# Designing a nanobody against an oxygenase ferredoxin subunit

The target is the non-heme iron oxygenase ferredoxin subunit from a Chloroflexota bacterium.

Target sequence: MPFSRPACQEPDCVFVPIALVEDLPPGERLFVHIDEWDVVLFNLDGQIFALEDRCTHAGRPIGEGEIEDGVLTCPYHGSRFDVRTGAVVAPPATEPLLAFPVRVVDGLIALGLPAF

Starting nanobody, numbered sequentially along the chain: QVQLQESGGGLVQAGGSLRLSCAASERTSSLGVTGWFRQGPGKEREFAAAISWRGGRTYYADSVKGRFTISRDNDKNTVYLQMNSLKPDDTAVYYCAASRVFNANTPSNPAFYDYWGQGTQVTVSS

In silico complex, binder last:
Amino acid sequence: MPFSRPACQEPDCVFVPIALVEDLPPGERLFVHIDEWDVVLFNLDGQIFALEDRCTHAGRPIGEGEIEDGVLTCPYHGSRFDVRTGAVVAPPATEPLLAFPVRVVDGLIALGLPAF
Amino acid sequence: QVQLQESGGGLVQAGGSLRLSCAASERTSSLGVTGWFRQGPGKEREFAAAISWRGGRTYYADSVKGRFTISRDNDKNTVYLQMNSLKPDDTAVYYCAASRVFNANTPSNPAFYDYWGQGTQVTVSS
Repeated sequence: MPFSRPACQEPDCVFVPIALVEDLPPGERLFVHIDEWDVVLFNLDGQIFALEDRCTHAGRPIGEGEIEDGVLTCPYHGSRFDVRTGAVVAPPATEPLLAFPVRVVDGLIALGLPAF
Repeated sequence: QVQLQESGGGLVQAGGSLRLSCAASERTSSLGVTGWFRQGPGKEREFAAAISWRGGRTYYADSVKGRFTISRDNDKNTVYLQMNSLKPDDTAVYYCAASRVFNANTPSNPAFYDYWGQGTQVTVSS
């Protein structure tokens, strides 16, 4: 089973600004839509992580789930995922969440997306 | 790739109305937000209004709330700005702009808009 499922490998990613750093303080989360993806961003202790807002068990939104020790729990069926990587921590999900590379440049959060 | 073309500008007396249109060269259903910015004589460009394609959420600058209405027609790939109760201070070049991203915190921030039209002049006489 894969530990992670990145949306793109970083040499091949196109980075697109999607938010201001000031709108995502530590401990907070932020929701954006870009192209075909609904994305939830988390600020964990000053580091920003981005995951598809779609649980891999049943496809329901996951971004409002509770986080304890960097582990996100899906509110519908209790699947658990590592926020930093999207990796599965507990069933019923068996596949990682889609994870997007993140860069922060000049106060902007940019999301790594697949190139054409 | 996406080209935006504004139309509907012109000269109008104070208190009058105009309707601006922004037509896209390609289907804009994959774009997050389309909006209008304006630049008056001797002023910096400022946000006027925006609408999200998904969900149809609308955003307005305080200076235009209650007088301007933004809407969209997905079938025509067109966004409209209905401008009522026009004032001389509304005199400006109006630019259509579009962003790939919908983020409720940034619809007024021009840095997030990827595509820009060439502008249409609106002149409101006293």

All structures and binding effects described here are predicted by computation, and none has been measured in a laboratory.

## CDR3 and the target's strands

Round 1 makes the mutation F102→L in the binder's CDR3 loop, and predicted affinity is far lower. Both residues form a backbone-to-backbone hydrogen bond with target H33, so the contacts do not explain the loss. The aromatic ring may help shape the loop. The parent sequence, meaning the best design so far and the basis of each round, remains the starting nanobody.

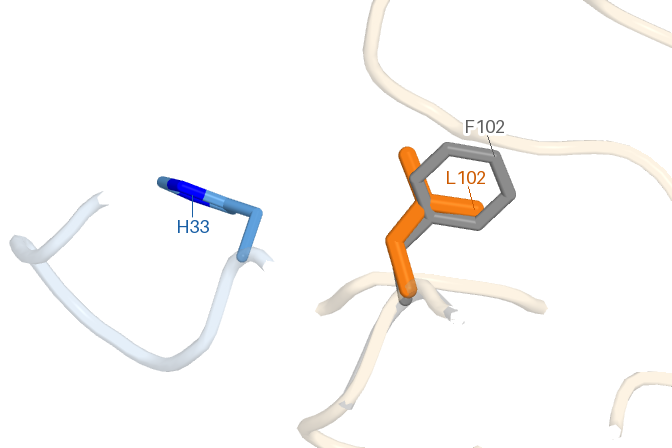
F102→L beside target H33, with the old side chain in gray, the new one in orange and target residues in blue. Throughout, dashed lines are the polar contacts of just the one model drawn; the description keeps to bonds found in a majority of the models.

Round 2 tries N103→E, also in CDR3, and comes out far behind in the prediction. The asparagine hydrogen-bonds to the backbone of target I18 and rests against target V32. With glutamate, no reliable binding arrangement emerges. A charged group that cannot donate a hydrogen bond is plausibly a poor substitute for the amide.

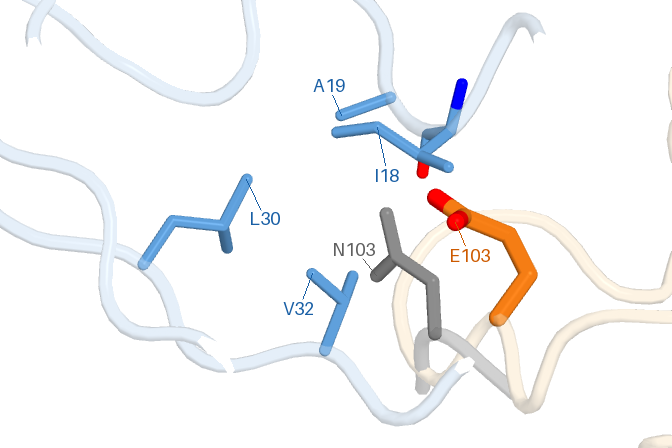
N103→E, with the variant laid onto the earlier design's pose, near target I18, A19, L30 and V32.

Round 3 combines V101→N and F112→K in CDR3, and the modelled interaction gets much weaker. In the parent sequence, V101 sits against target I18 and I34, while F112 covers target P17, I18, A19, L20 and L108. The variant docks differently: N101 hydrogen-bonds to the target's I18 backbone and touches its L30, and K112 forms a salt bridge with its D23. These polar links apparently cannot replace the hydrophobic packing, though neither mutation can be blamed alone.

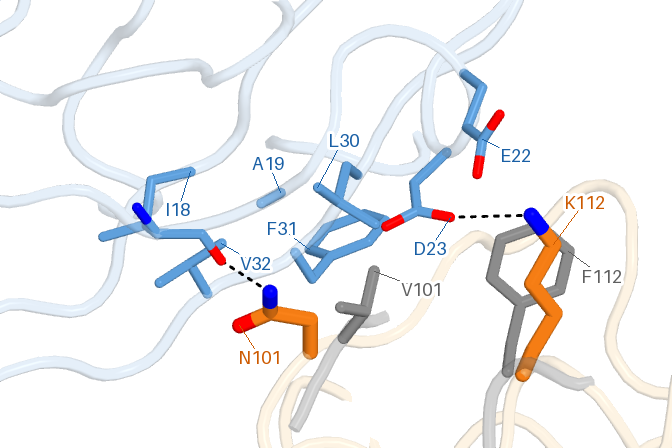
V101→N and F112→K, with the old binder laid onto the new pose, near target I18, D23, L30 and their neighbours.

Round 4 pairs S30→L in CDR1 with R100→I in CDR3, and the variant underperforms heavily in silico. Binder S30 only grazes target D35, and leucine finds no lasting contact. Isoleucine keeps the arginine's packing against target I34 but gives up its salt bridge with D35, while binder F112 loses touch with target P17. The missing charge pair is a likely cause, but this round does not isolate it.

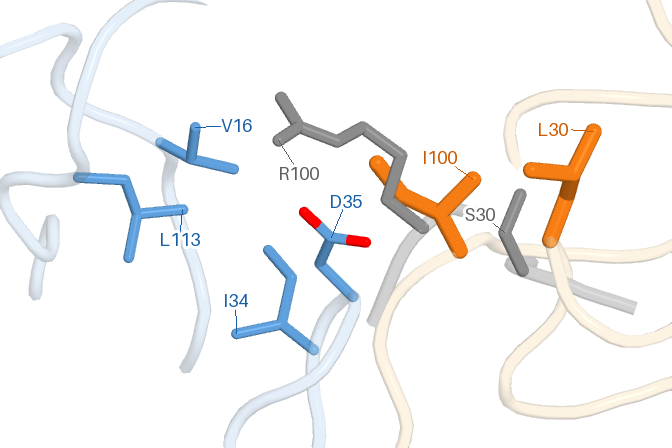
R100→I and S30→L with target V16, I34, D35 and L113.

Round 5 introduces R100→Y alone, and predicted affinity is much lower. The variant cannot be placed on the target with confidence. Arginine probably suits this site because its hydrocarbon stem lies along target I34 while its positive tip reaches target D35. Tyrosine offers a packing surface but no charge.

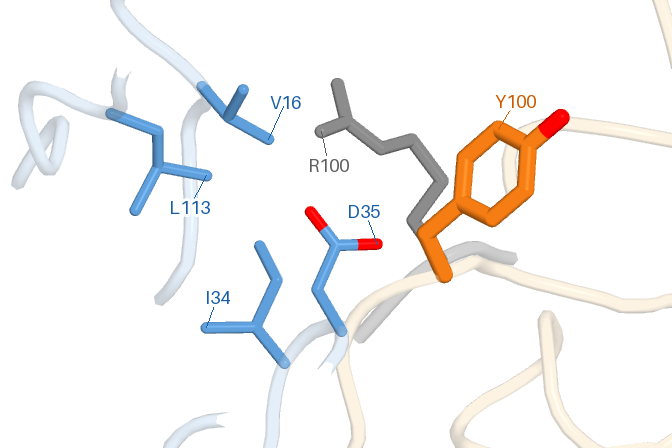
R100→Y near target V16, I34, D35 and L113.

## The patch around target L20 and the CDR2 edge

In round 6, the CDR3 mutation F112→Y comes out behind in the prediction. The tyrosine hydrogen-bonds to target D23 and the backbone of target L20, and lies against A19, L20 and D23, but it leaves the target's P17, I18 and L108.

The effects spread. Binder R54 trades its hydrogen bond to target H33 for one to the target's E36 backbone, binder F102 settles against H33, and binder A104 pairs backbones with target F31. Meanwhile, binder N103 loses its bond to target I18, and binder N105 parts from D23. The added hydroxyl seems to draw the interface into a less favorable fit.

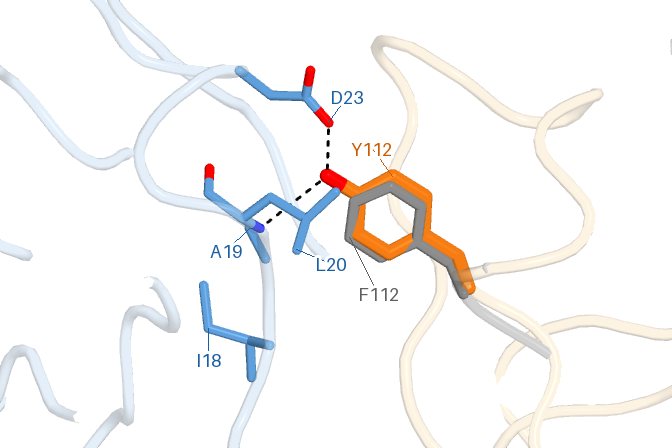
F112→Y, with the old binder laid onto the new pose, beside target I18, A19, L20 and D23.

Round 7 joins R54→A in CDR2 to F112→L in CDR3, and the modelled interaction gets far weaker. Binder R54 leans on and hydrogen-bonds to target H33 and forms a salt bridge with target D38, all of which alanine loses. The leucine still meets target P17, I18 and A19 but misses L20 and L108, and binder N105 separates from target D23. Either smaller side chain could account for the loss.

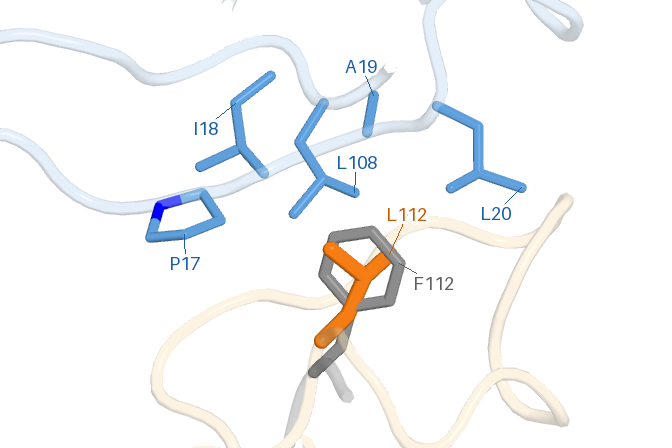
F112→L with target P17, I18, A19, L20 and L108.

Round 8 tests G55→D in CDR2 with N105→Y in CDR3, and predicted affinity is about the same. Position 55 has no persistent target contact in either form. Tyrosine retains the asparagine's contact with target D23 and also reaches target L30, while binder R54 loses its hydrogen bond to target H33. These changes may be minor or may cancel, and neither mutation is kept.

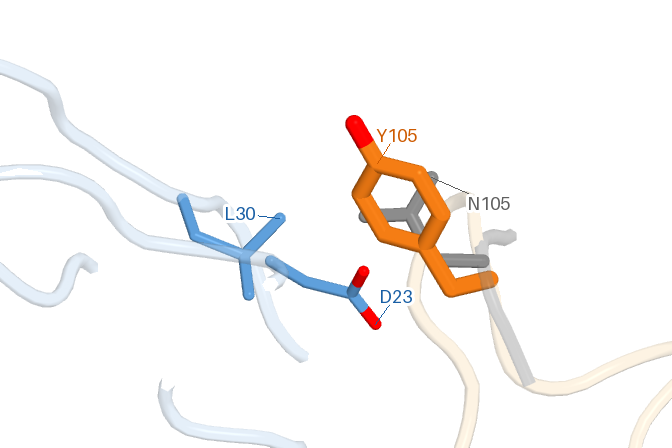
N105→Y beside target D23 and L30.

## CDR1 and the CDR3 contact surface

Round 9 makes T34→S in the binder's CDR1, and the variant comes out ahead in the prediction. Neither residue is in sustained contact with the target, so the contacts offer no explanation. Removing a methyl group might let the binder's loops settle more favorably. The parent sequence now carries S34.

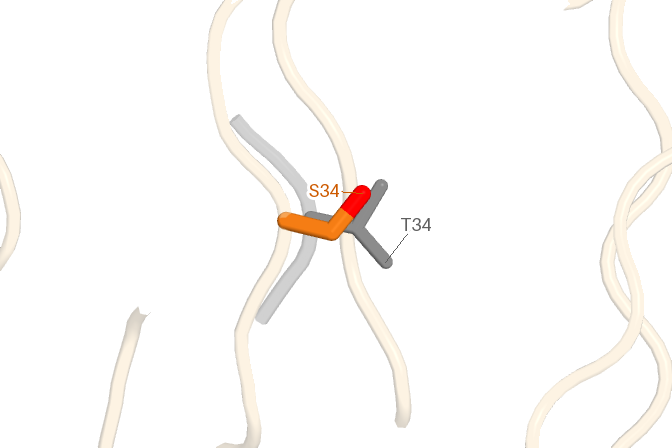
T34→S in the binder, with no target residue close enough to be drawn.

Round 10 places N103→V in CDR3, and the result greatly underperforms the new parent sequence in silico. Valine nestles against target I18, L30 and V32, but its side chain cannot hydrogen-bond to the I18 backbone. Binder A104 gains packing and a backbone hydrogen bond with target F31, and binder N105 shifts from target D23 to L30. Together with round 2, this suggests that the small, neutral amide is worth more than added packing.

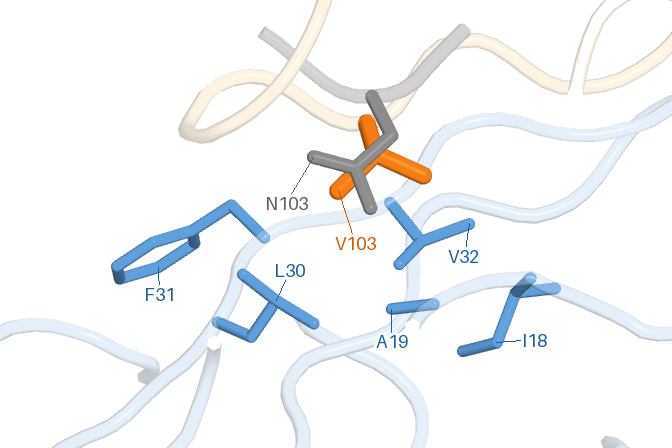
N103→V among target I18, A19, L30, F31 and V32.

With V101→E in CDR3, round 11 gives a far lower predicted affinity. The model finds no dependable placement for the variant. Valine lies against target I18 and I34, and pushing a carboxylate between these hydrocarbon side chains would probably strip away its water without supplying a polar partner.

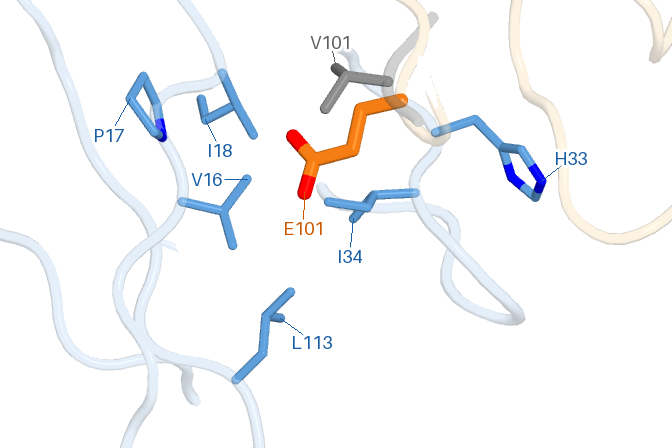
V101→E, with the variant laid onto the earlier design's pose, near target V16, P17, I18, H33, I34 and L113.

Round 12 takes N105→Y by itself, and it comes out roughly level in the prediction. As in round 8, this CDR3 tyrosine touches target L30 as well as D23. The wider contact brings no evident advantage, and the parent sequence keeps its asparagine.

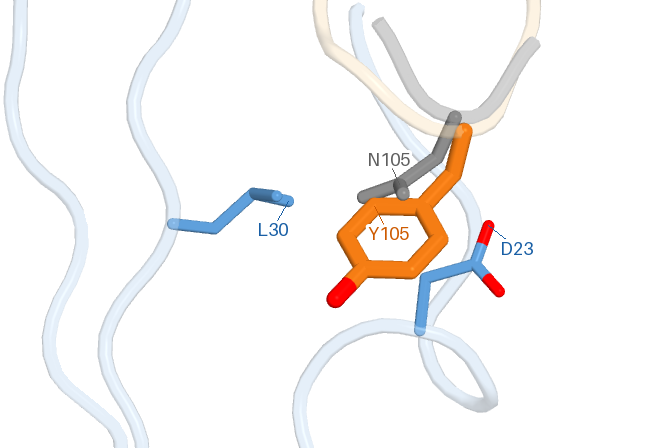
N105→Y with target D23 and L30.

Round 13 changes the next CDR3 residue, T106→G, and the modelled interaction gets much weaker. Threonine only brushes target L20 and D23, and glycine has no regular contact. Binder N105 leaves target D23, binder F102 moves against target H33, and binder A104 meets target F31 through packing and a backbone hydrogen bond. Because glycine frees the backbone, a reasonable inference is that threonine helps hold the loop in shape.

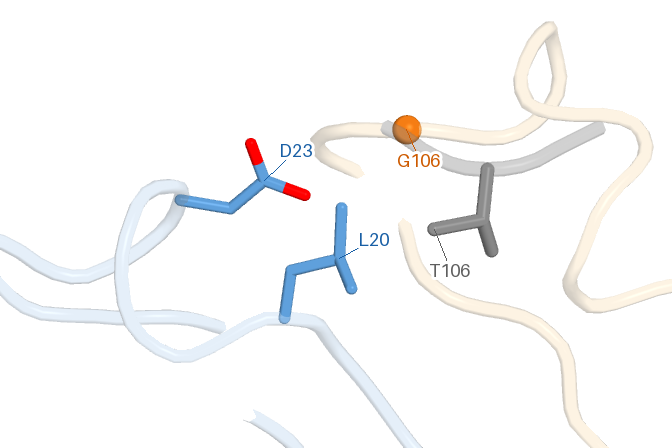
T106→G near target L20 and D23.

Round 14 puts S30→D into CDR1, leaving predicted affinity essentially unchanged. The serine's faint contact with target D35 disappears at no apparent cost, and the mutation is not retained. This points toward R100→I as the larger problem in round 4, although leucine and aspartate need not behave alike at position 30.

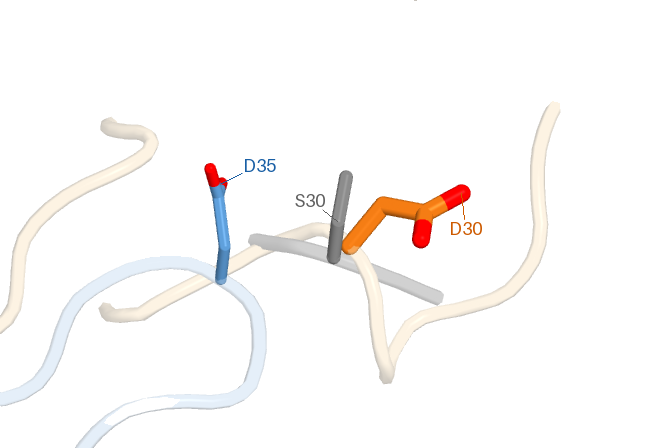
S30→D near target D35.

## The CDR3 flanks and core, with CDR2

Round 15 combines R100→F and N109→W in CDR3 and comes out far behind in the prediction. In the parent sequence, R100 engages target I34 and D35, while N109 just skims target L20. The variant has no trustworthy docking geometry. Losing the arginine's charge fits rounds 4 and 5, but the bulky tryptophan could also contribute.

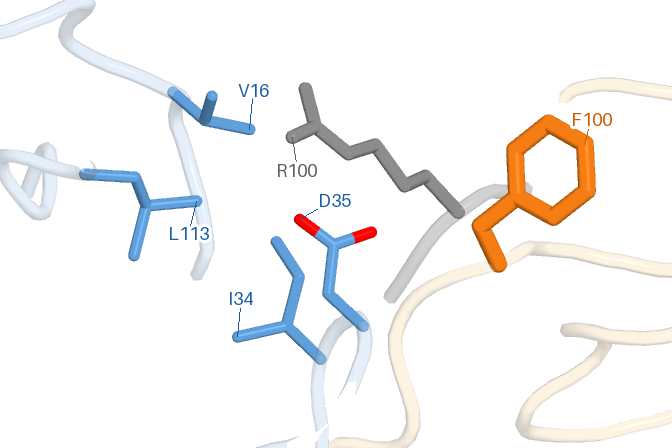
R100→F with target V16, I34, D35 and L113.

Round 16 combines R57→S in CDR2 and N105→K in CDR3 and outperforms the parent sequence in silico. Position 57 makes no consistent target contact before or after. Lysine lies against target D23, as asparagine does, and adds target L30. Tyrosine reaches the same residues without benefit, so a positive charge near the acidic D23 may matter, although no salt bridge is seen. An indirect effect of R57→S is also possible. Both mutations join S34 in the parent sequence.

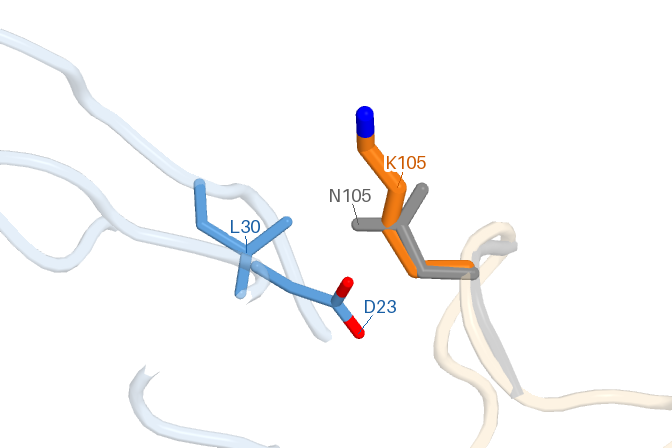
N105→K beside target D23 and L30.

Round 17 makes the adjacent CDR3 mutations F102→Y and N103→H, and predicted affinity is much lower. Tyrosine preserves the backbone pairing with target H33. Histidine keeps the hydrogen bond to the target's I18 backbone and the contact with its V32, and adds its A19 and L30. Binder K105 leaves L30 and hydrogen-bonds to the backbone of target D23. The contacts do not readily explain so large a loss, though either bigger side chain might strain the loop.

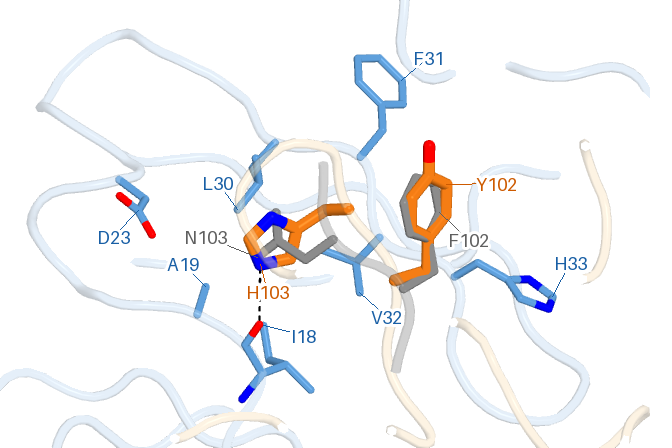
N103→H and F102→Y with target I18, A19, D23, L30, F31, V32 and H33.

Round 18 tries V101→L in CDR3, and the modelled interaction gets far weaker. The binder adopts a different orientation, in which leucine meets target P17, I18 and A19 and the valine's contact with target I34 is gone. Both side chains are hydrophobic, so size and branching seem to matter here as well.

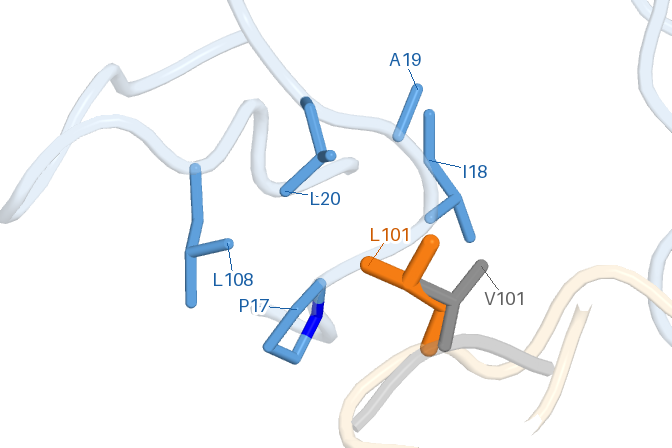
V101→L, with the old binder laid onto the new pose, near target P17, I18, A19, L20 and L108.

## The whole interface

The best design is the one from round 16, carrying T34→S, R57→S and N105→K. Its predicted affinity is higher than that of the starting nanobody, and its interface is modelled with confidence.

Final sequence: QVQLQESGGGLVQAGGSLRLSCAASERTSSLGVSGWFRQGPGKEREFAAAISWRGGSTYYADSVKGRFTISRDNDKNTVYLQMNSLKPDDTAVYYCAASRVFNAKTPSNPAFYDYWGQGTQVTVSS

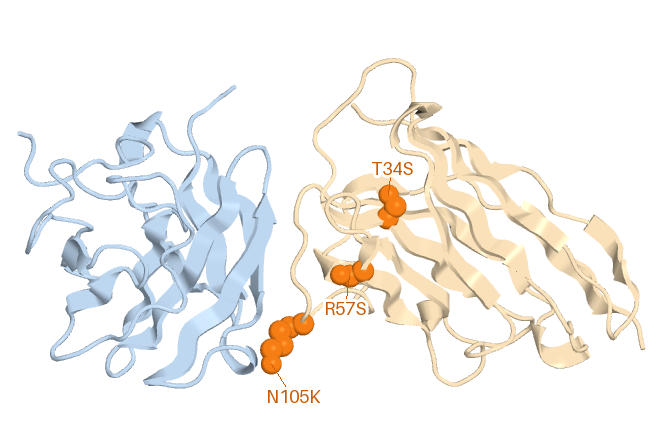
The final complex, with the target in pale blue, the binder in pale orange and the side chains that differ from the start as orange spheres.

The predictions favor a binder whose CDR3 fits closely against the target's hydrophobic strand residues. They prefer a compact valine at 101 against target I18 and I34, and a phenylalanine at 112 spanning target P17 through L20 and L108. Position 103 is best served by asparagine, a small neutral hydrogen-bond donor for the target's I18 backbone. Phenylalanine is preferred at 102, even though its contact with target H33 runs through the backbone.

Around this core, the favored design sets positive side chains beside the target's acidic ones: binder R100 with D35, R54 with D38 and K105 near D23. The evidence is firmest for R100, since the removal of R54 and the arrival of K105 each come with another mutation. Away from direct contact, serine is favored at binder position 34, and positions 30, 55 and 57 appear to tolerate some change.

The predictions argue against adding charge to the core, enlarging V101, exchanging R100 for an uncharged hydrophobic or aromatic residue, or replacing T106 with glycine. Several variants gain contacts yet have lower predicted affinity, so preserving the fit of CDR3 appears to matter more than adding to it.